# Edits to a nanobody against an Actinomycetes transcriptional regulator

The target is a transcriptional regulator from Actinomycetes, possibly a single domain of it.

Target sequence: MPRETIETVARSRAITAAAVLQQLVDLRAYPHRHLAVAAYAPGGDSISQALAAADYLSHTGWELINVTEVGSSRTLHAIMRRR

Starting nanobody, numbered sequentially along the chain: EVQLVESGGGLVQAGGSLRLSCAASGFTVSTYIMYWYRQAPGKEREWVAAILRSGGTVYADSVKGRFTISRDNSKNTVYLQMNSLKPEDTAVYYCNVLDVTNIRNLKSYWGQGTQVTVSS

This is the structural model for those sequences.
């Protein structure tokens, strides 16, 4: 399983909700103004994880601007913008 | 013990309105993000709306402008006001909370659901 790094996150402009919640990537070095928090979970609860991660980020200089579905209800992106 | 109990479902004609309630016990609703989901027969459960701890609200595109999530902290209850209902809104509606206090074991709690049927 490839680990998420600041380099892969910067390239994709996306980070998993799990990586945010587990604080696996130091986003202070992230160079872009926008970041997608992606969650994939069976049973349609991926938004719960994505919004929990967005809420965590809101305390570190990010704001949630939109939630968007990608392809199916299994993959959701919470779109964050650096304040 | 965490419990979520939905109520307010029923049969309504297209264009009508319903208000769903989710009474919570075992935790304080204002300290967590609260969610509404729905599941139509033969389909995967889909997210509908969420209310953030701040009170901010977010909605799935299919319900935006028609549904409103709210909460009453004094009653420890979350609501879903559903207006301009369409037959495609027919589903069992579920209340949900995600407990993130243990990041090694994220725990999701669901209510029993309440049936909403919209006839044309």
């Amino acid at each position: 399983m490839p680990r998420e790094t600041i380099e892969t996150v910067a390239r994709s402009r996306a980070i998993t909700a799990a990586a945010v919640l587990q604080q696996l990537v130091d986003l202070r070095a992230y160079p872009h103004r926008h970041l997608a928090v992606a969650a994939y979970a069976p049973g349609g609860d991926s938004i719960s994880q994505a919004l929990a991660a967005a809420d965590y980020l809101s305390h570190t200089g990010w704001e949630l601007i939109n939630v968007t579905e990608v392809g199916s209800s299994r993959t959701l992106h919470a779109i964050m913008r650096r304040r | 013990e965490v419990q979520l109990v939905e109520s307010g479902g029923g049969l309504v004609q297209a264009g009508g309105s319903l208000r769903l309630s989710c009474a919570a016990s075992g935790f304080t609703v204002s300290t967590y993000i609260m969610y509404w989901y729905r599941q139509a027969p033969g389909k995967e459960r889909e997210w509908v709306a969420a209310i953030l701890r701040s009170g901010g609200t977010v909605y799935a595109d299919s319900v935006k402008g028609r549904f409103t999530i709210s909460r009453d902290n004094s009653k420890n209850t979350v609501y879903l006001q559903m207006n301009s209902l369409k037959p495609e809104d027919t589903a069992v509606y579920y209340c949900n909370v995600l407990d993130v206090t243990n990041i090694r074991n994220l725990k999701s709690y669901w209510g029993q659901g309440t049936q909403v049927t919209v006839s044309s």

All structures and effects on binding described here come from a prediction model, not from laboratory measurement.

Mutant 1. The binder's Tyr35 goes to Phe in CDR1 and Leu106 to Pro in CDR3, and predicted affinity is essentially unchanged. Tyr35 lies against the target helix at Ile47, Ser48 and Leu51 and hydrogen-bonds to the Ser48 backbone. Phe, lacking the hydroxyl, keeps only Leu51, while Pro106 gives up a marginal touch on target Leu21. New contacts with target Leu64 and Asn66 may compensate. The starting design remains the running best.

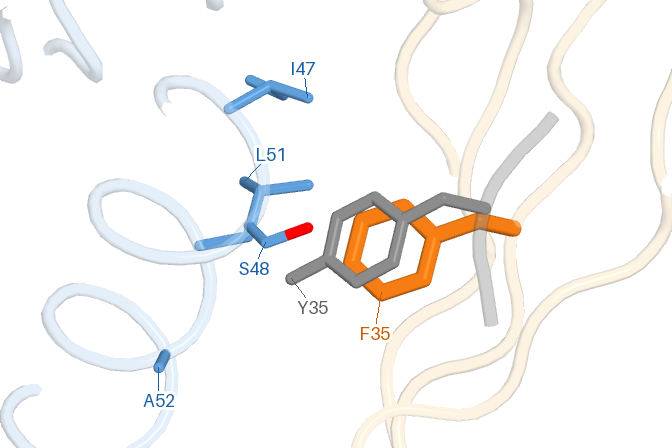
Binder Tyr35 to Phe beside target Ile47, Ser48, Leu51 and Ala52, with the old side chain gray, the new one orange and target residues blue. These views use one predicted model apiece and draw its polar contacts as dashes; the text goes by what most predictions agree on, which may be fewer bonds.

Mutant 2. With Tyr32 to Lys in CDR1 and Leu52 to Ile in CDR2, computed binding goes up sharply. Position 32 makes no stable contact either way. Leu52 has none either, but Ile packs against target Asp55 and Leu64, and the neighboring binder Arg53 adds a backbone hydrogen bond to Asp55. The β-branched side chain plausibly seats CDR2 better, though the edits are not tested separately. The gain comes despite losing the Tyr35 hydrogen bond and a salt bridge from binder Glu44 to target Arg74. This becomes the running best.

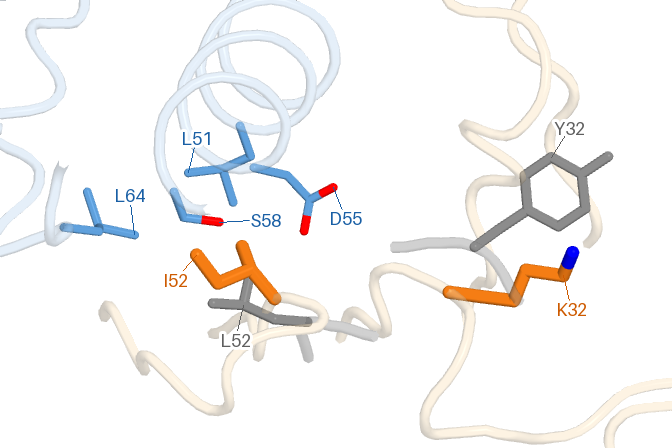
Binder Leu52 to Ile and Tyr32 to Lys, with target Leu51, Asp55, Ser58 and Leu64.

Mutant 3. Two CDR3 edits, Leu98 to Ile and Ile103 to Leu, are expected to reduce affinity. Position 98 still meets target Ser48, and 103 still rests on target Leu21 and Tyr56. Elsewhere, binder Ile33 gains target Ala52 while binder Tyr35 loses target Ile47. These small shifts do not clearly explain the decline, and neither edit is kept.

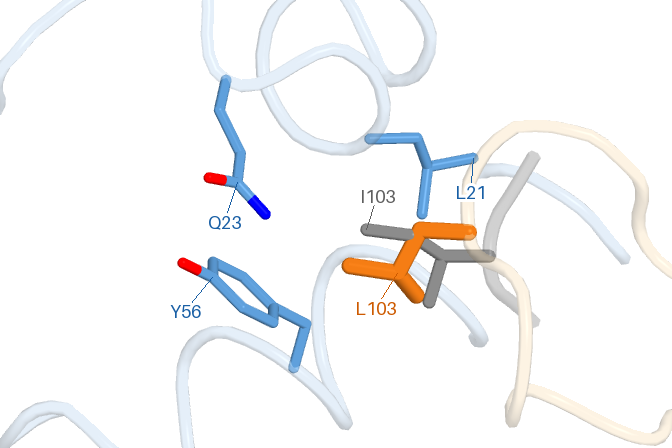
Binder Ile103 to Leu beside target Leu21, Gln23 and Tyr56.

Mutant 4. Predicted affinity is higher with Ile33 to Tyr in CDR1 and Tyr59 to Phe in CDR2. Ile33 sits on target Leu51 and Asp55. In a shifted pose, the longer Tyr spans Asp55, Ser58 and Leu64 and hydrogen-bonds to the Leu64 backbone, while binder Tyr35 finds a hydrogen bond to Asp55. Position 59 only grazes target Val67 with either ring, so Tyr33 is the likelier contributor. Both edits enter the running best.

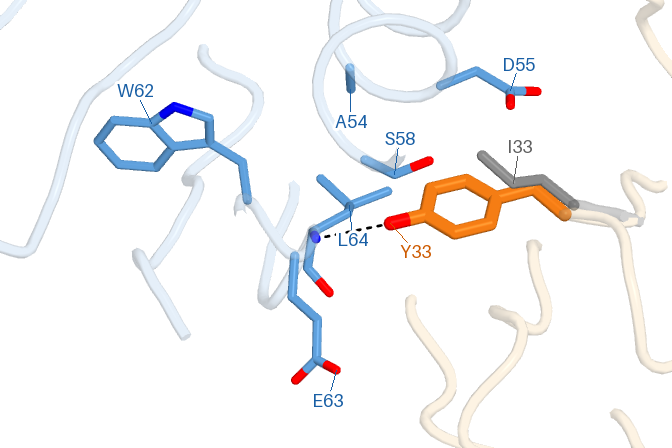
Binder Ile33 to Tyr, with the old binder laid onto the new pose, near target Ala54, Asp55, Ser58, Trp62, Glu63 and Leu64.

Mutant 5. Leu98 to His and Ile103 to Val make computed binding go down. In the current pose Leu98 covers target Ala52 and Asp55, whereas His lies on Ser48 and Ala52. Binder Tyr35 also trades its hydrogen bond to Asp55 for one to the target's Leu51 backbone. Val103 retains target Leu21, Gln23 and Tyr56, but with less nonpolar bulk. Slightly poorer packing at either site could be responsible, and mutant 4 stays the running best.

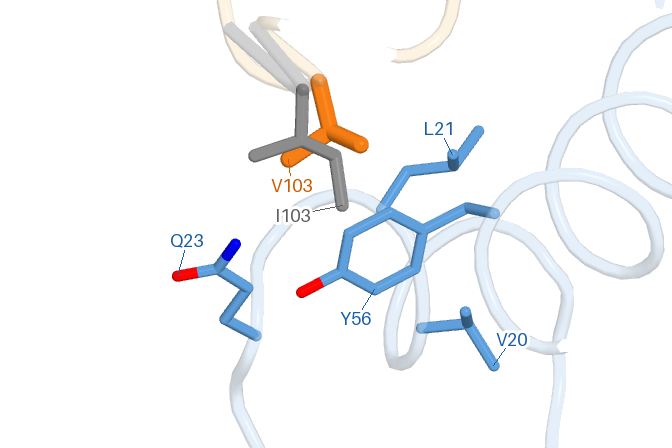
Binder Ile103 to Val beside target Val20, Leu21, Gln23 and Tyr56.

Mutant 6. For Tyr33 to Lys with Ile52 to Pro, predicted affinity is much lower. The model cannot place the binder reliably, so only the old contacts can guide us. Both original residues lean on target Leu64, with Ile52 also against Glu63. A flexible, charged Lys may cover that leucine poorly, and Pro may distort CDR2. The edits are dropped.

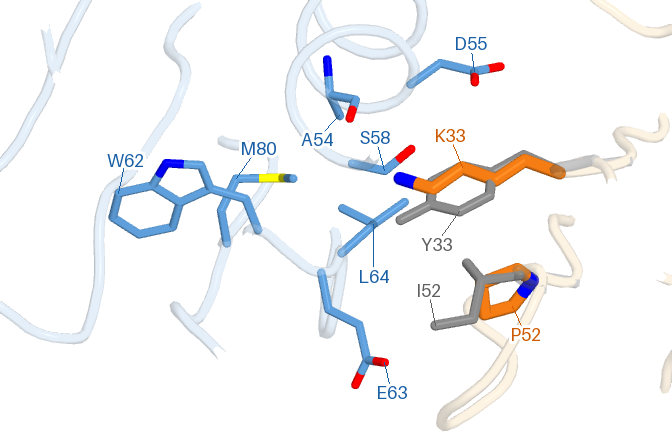
Binder Tyr33 to Lys and Ile52 to Pro, laid onto the earlier pose, with target Ala54, Asp55, Ser58, Trp62, Glu63, Leu64 and Met80.

Mutant 7. Arg53 to Gln in CDR2 and Val100 to Trp in CDR3 are expected to reduce affinity greatly. Arg53 had hydrogen-bonded to target Ser58 and His59, and Val100 had fitted against target Asp55 and Tyr56. No trustworthy complex emerges for the mutant. An indole may be too large for the valine's place on the helix, and Gln may not reproduce the polar contacts. The running best is unchanged.

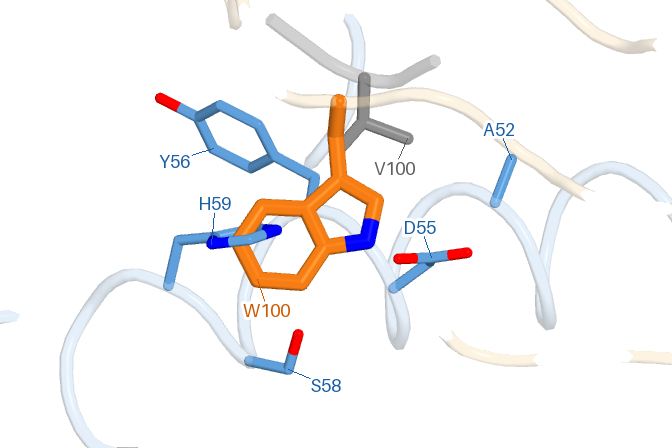
Binder Val100 to Trp, laid onto the earlier pose, against target Ala52, Asp55, Tyr56, Ser58 and His59.

Mutant 8. Here the edits are Tyr35 to Leu, Phe59 to Met, Leu98 to Gln and Ile103 to Leu, and computed binding goes down steeply. Leu35 packs on target Ile47 and Leu51 but cannot hydrogen-bond to Asp55. Gln98 exchanges packing on target Ala52 and Asp55 for a hydrogen bond to Ser48. Leu103 keeps target Leu21 but swaps Gln23 and Tyr56 for Ala52, and Met59 remains peripheral. As the pose moves, binder Tyr33 loses target Ser58 and Leu64, so the damage is probably distributed. None of this is carried forward.

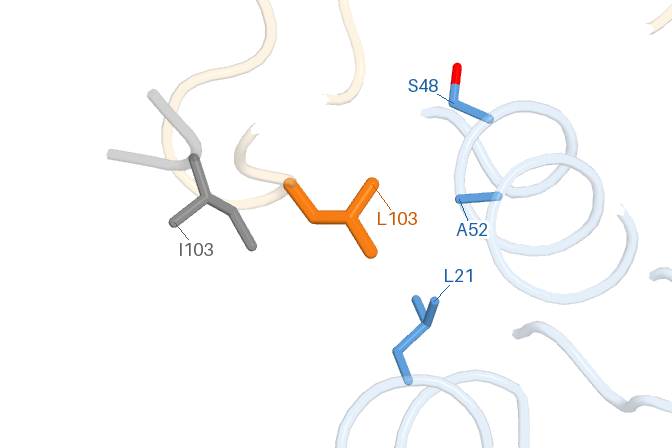
Binder Ile103 to Leu, with the old binder laid onto the new pose, near target Leu21, Ser48 and Ala52.

Mutant 9. Tyr35 to Lys together with Leu98 to Asn gives a far lower predicted affinity. Lys35 lies along target Ile47 and Leu51, bringing a charge to a nonpolar patch, and the hydrogen bond to target Asp55 disappears. The short, polar Asn98 leaves target Ala52 and hardly reaches Asp55. The pose shifts, and binder Tyr33 again loses its bond to the target's Leu64 backbone. Both substitutions seem ill suited to this helix face, and mutant 4 stands.

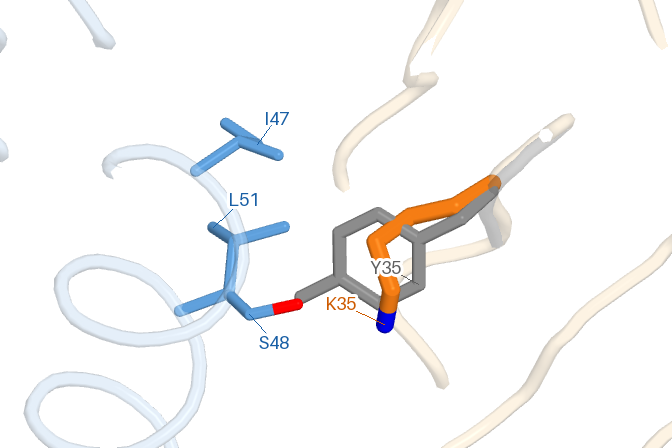
Binder Tyr35 to Lys, with the old binder laid onto the new pose, beside target Ile47, Ser48 and Leu51.

Mutant 10. Changing Tyr33 to Ile and Arg53 to Ser leaves computed binding about level. The pose shifts, and Ile33 returns to target Leu51 and Asp55, giving up Ser58 and Leu64. Ser53 hydrogen-bonds to target Asp55 and His59, while binder Ser54 takes over the bond to target Ser58. A small polar residue can apparently stand in for the arginine in this arrangement. With no gain, mutant 4 remains the running best.

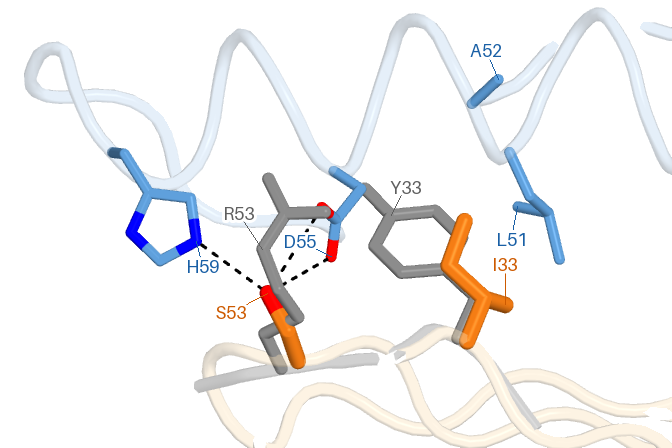
Binder Tyr33 to Ile and Arg53 to Ser, with the old binder laid onto the new pose, near target Leu51, Ala52, Asp55 and His59.

Mutant 11. Predicted affinity is much lower after Ile52 to Met and Ser54 to Ile, both in CDR2. Ile52 had rested on target Glu63 and Leu64, with Ser54 just brushing Glu63, and the mutant yields no dependable pose. Met lacks the β-branch that may brace position 52, and Ile54 would put nonpolar bulk beside a carboxylate. Both are discarded.

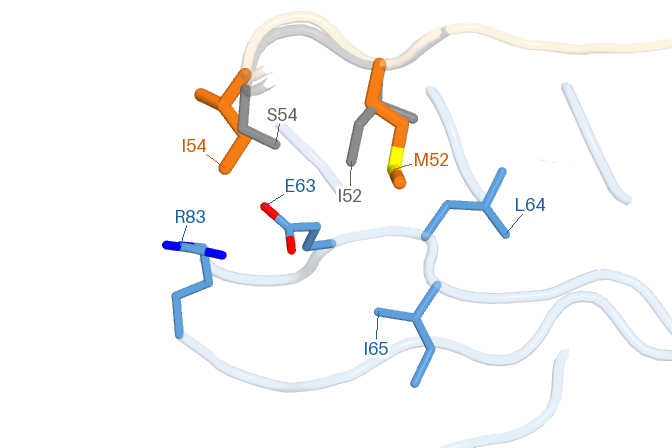
Binder Ile52 to Met and Ser54 to Ile, laid onto the earlier pose, with target Glu63, Leu64, Ile65 and Arg83.

Mutant 12. The combination of Tyr35 to Phe, Arg53 to Pro, Val58 to Asp and Val100 to Thr is expected to reduce affinity severely. The model finds no convincing placement. Val58, in CDR2, had lain along the target strand at Leu64, Ile65 and Asn66, where a carboxylate would probably be costly to bury. Phe35 and Pro53 remove hydrogen-bonding side chains, and Thr100 makes a packing residue more polar. Blame cannot be assigned to any one edit, and the running best holds.

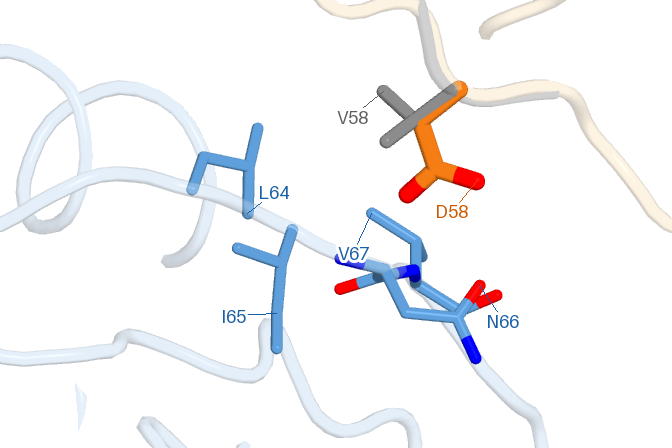
Binder Val58 to Asp, laid onto the earlier pose, over target Leu64, Ile65, Asn66 and Val67.

Mutant 13. Pairing Tyr33 to Ile with Ala50 to Pro in CDR2 makes computed binding go up. Ala50 has no lasting contact, whereas the proline ring packs against target Ile47 and Leu51. The pose shifts, with Ile33 moving onto target Leu51 and Asp55 and binder Tyr35 onto target Ile47 and Ser48. The same Ile33 edit brought no gain alongside Ser53, which suggests, without proving it, that Pro50 helps by filling this nonpolar patch. This is the new running best.

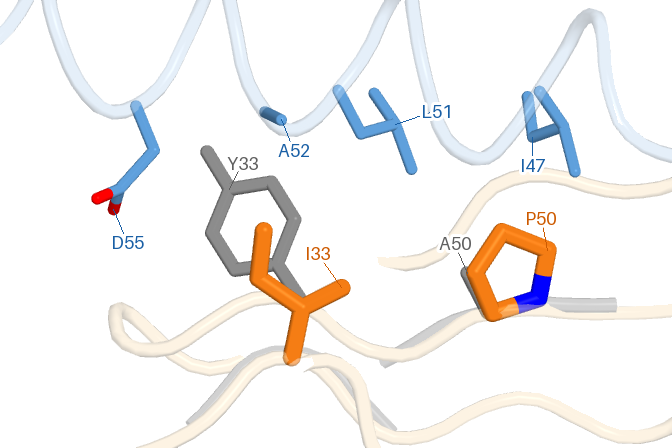
Binder Tyr33 to Ile and Ala50 to Pro, with the old binder laid onto the new pose, against target Ile47, Leu51, Ala52 and Asp55.

Mutant 14. Thr31 to Ser, Tyr35 to Ser, Gly56 to Leu and Ile103 to Pro are together expected to enhance affinity. Position 31 stays clear of the target. Ser35 gives up the tyrosine's packing on target Ile47 and Ser48, perhaps affordable now that Pro50 covers Ile47. In CDR2, Leu56 reaches target Leu64, a nonpolar contact that Gly did not make. Pro103 lets go of target Gln23 but holds Leu21 and Tyr56, and may stiffen CDR3. Their separate contributions are unknown, and all four join the running best.

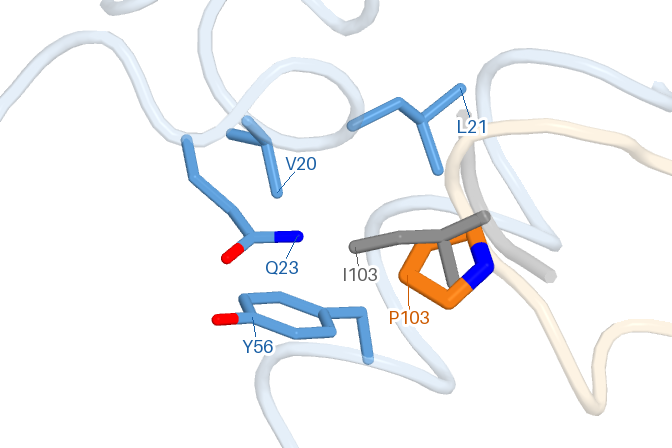
Binder Ile103 to Pro beside target Val20, Leu21, Gln23 and Tyr56.

Mutant 15. With Pro50 to Lys and Leu106 to Tyr, predicted affinity is far lower. No reliable pose is found. Lys would place a charge where Pro50 meets target Ile47 and Leu51, and Tyr may crowd the spot where Leu106 now rests on target Ala52. Either could be disruptive, and mutant 14 is retained.

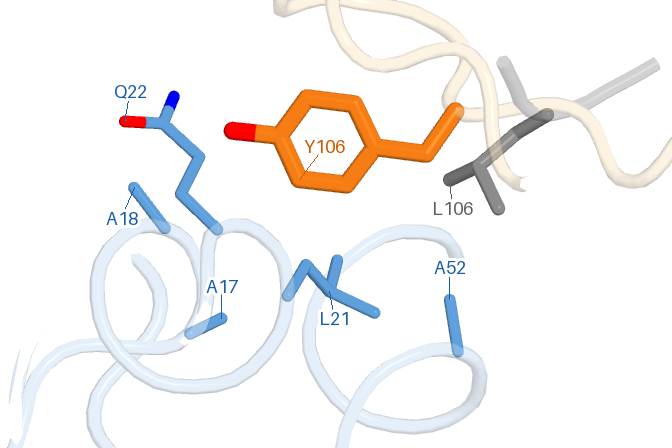
Binder Leu106 to Tyr near target Ala17, Ala18, Leu21, Gln22 and Ala52.

Mutant 16. Computed binding goes down with Arg53 to Met, Leu98 to Ile, Val100 to Thr and Pro103 to Gly. Met53 still touches target Asp55 but cannot form the arginine's salt bridge. Ile98 stays on target Ser48, and Thr100 keeps target Ala52 while hydrogen-bonding to Asp55. Gly103 loses target Tyr56 and scarcely meets Leu21, and binder Arg104 loses its hydrogen bond to the target's Gln22 backbone. The missing charge pair and a looser CDR3 probably outweigh the new bond, and the edits are not kept.

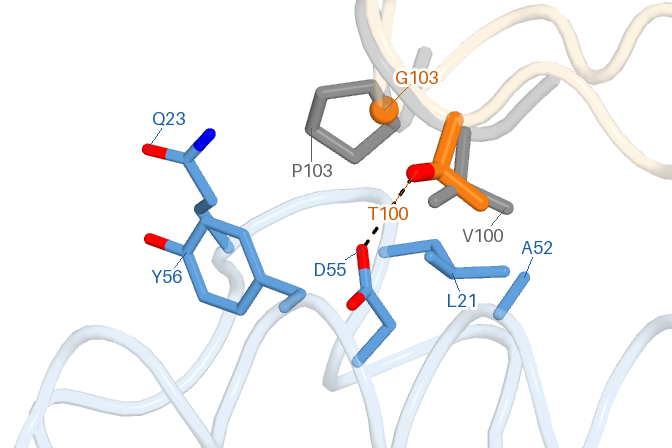
Binder Val100 to Thr and Pro103 to Gly, with target Leu21, Gln23, Ala52, Asp55 and Tyr56.

The best design overall is mutant 14, with a confidently modelled interface and a predicted affinity far above that of the start. It carries Ser31, Lys32, Ser35, Pro50, Ile52, Leu56, Phe59 and Pro103, with position 33 back to Ile.

Final sequence: EVQLVESGGGLVQAGGSLRLSCAASGFTVSSKIMSWYRQAPGKEREWVAPIIRSGLTVFADSVKGRFTISRDNSKNTVYLQMNSLKPEDTAVYYCNVLDVTNPRNLKSYWGQGTQVTVSS

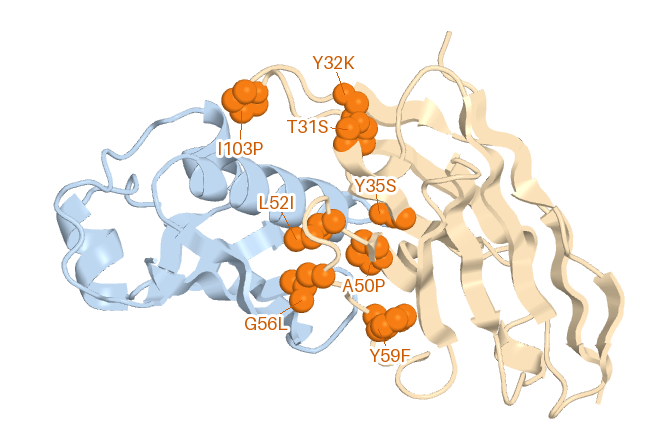
The final complex, with the target pale blue, the binder pale orange and side chains that differ from the start as orange spheres.

The predictions favor compact nonpolar side chains along the target helix from Ile47 to Tyr56. Binder Ile33, Pro50 and Ile52 gather around target Leu51, while Leu98, Val100 and Leu106 cover target Ser48, Ala52 and Asp55. On either side, binder Leu56 and Val58 meet the target strand at Leu64 and Val67, and Pro103 sits on target Leu21 and Tyr56. Target Asp55 appears to want a polar partner at binder position 53, either Arg for a salt bridge or, in one setting, Ser.

The unedited framework also carries part of the modelled interface. Binder Tyr37 and Trp47 pack on target Ile47, and binder Glu44 and Arg45 pair with target Arg74 and Asp45, respectively.

The predictions argue against charges on the nonpolar patches at binder positions 35, 50 and 58, large aromatics at 100 and 106, and Gly at 103. Every mutant that replaces Leu98, Val100 or Ile52 also has lower computed binding. Since edits always come in groups, these are tendencies rather than proven effects of single residues.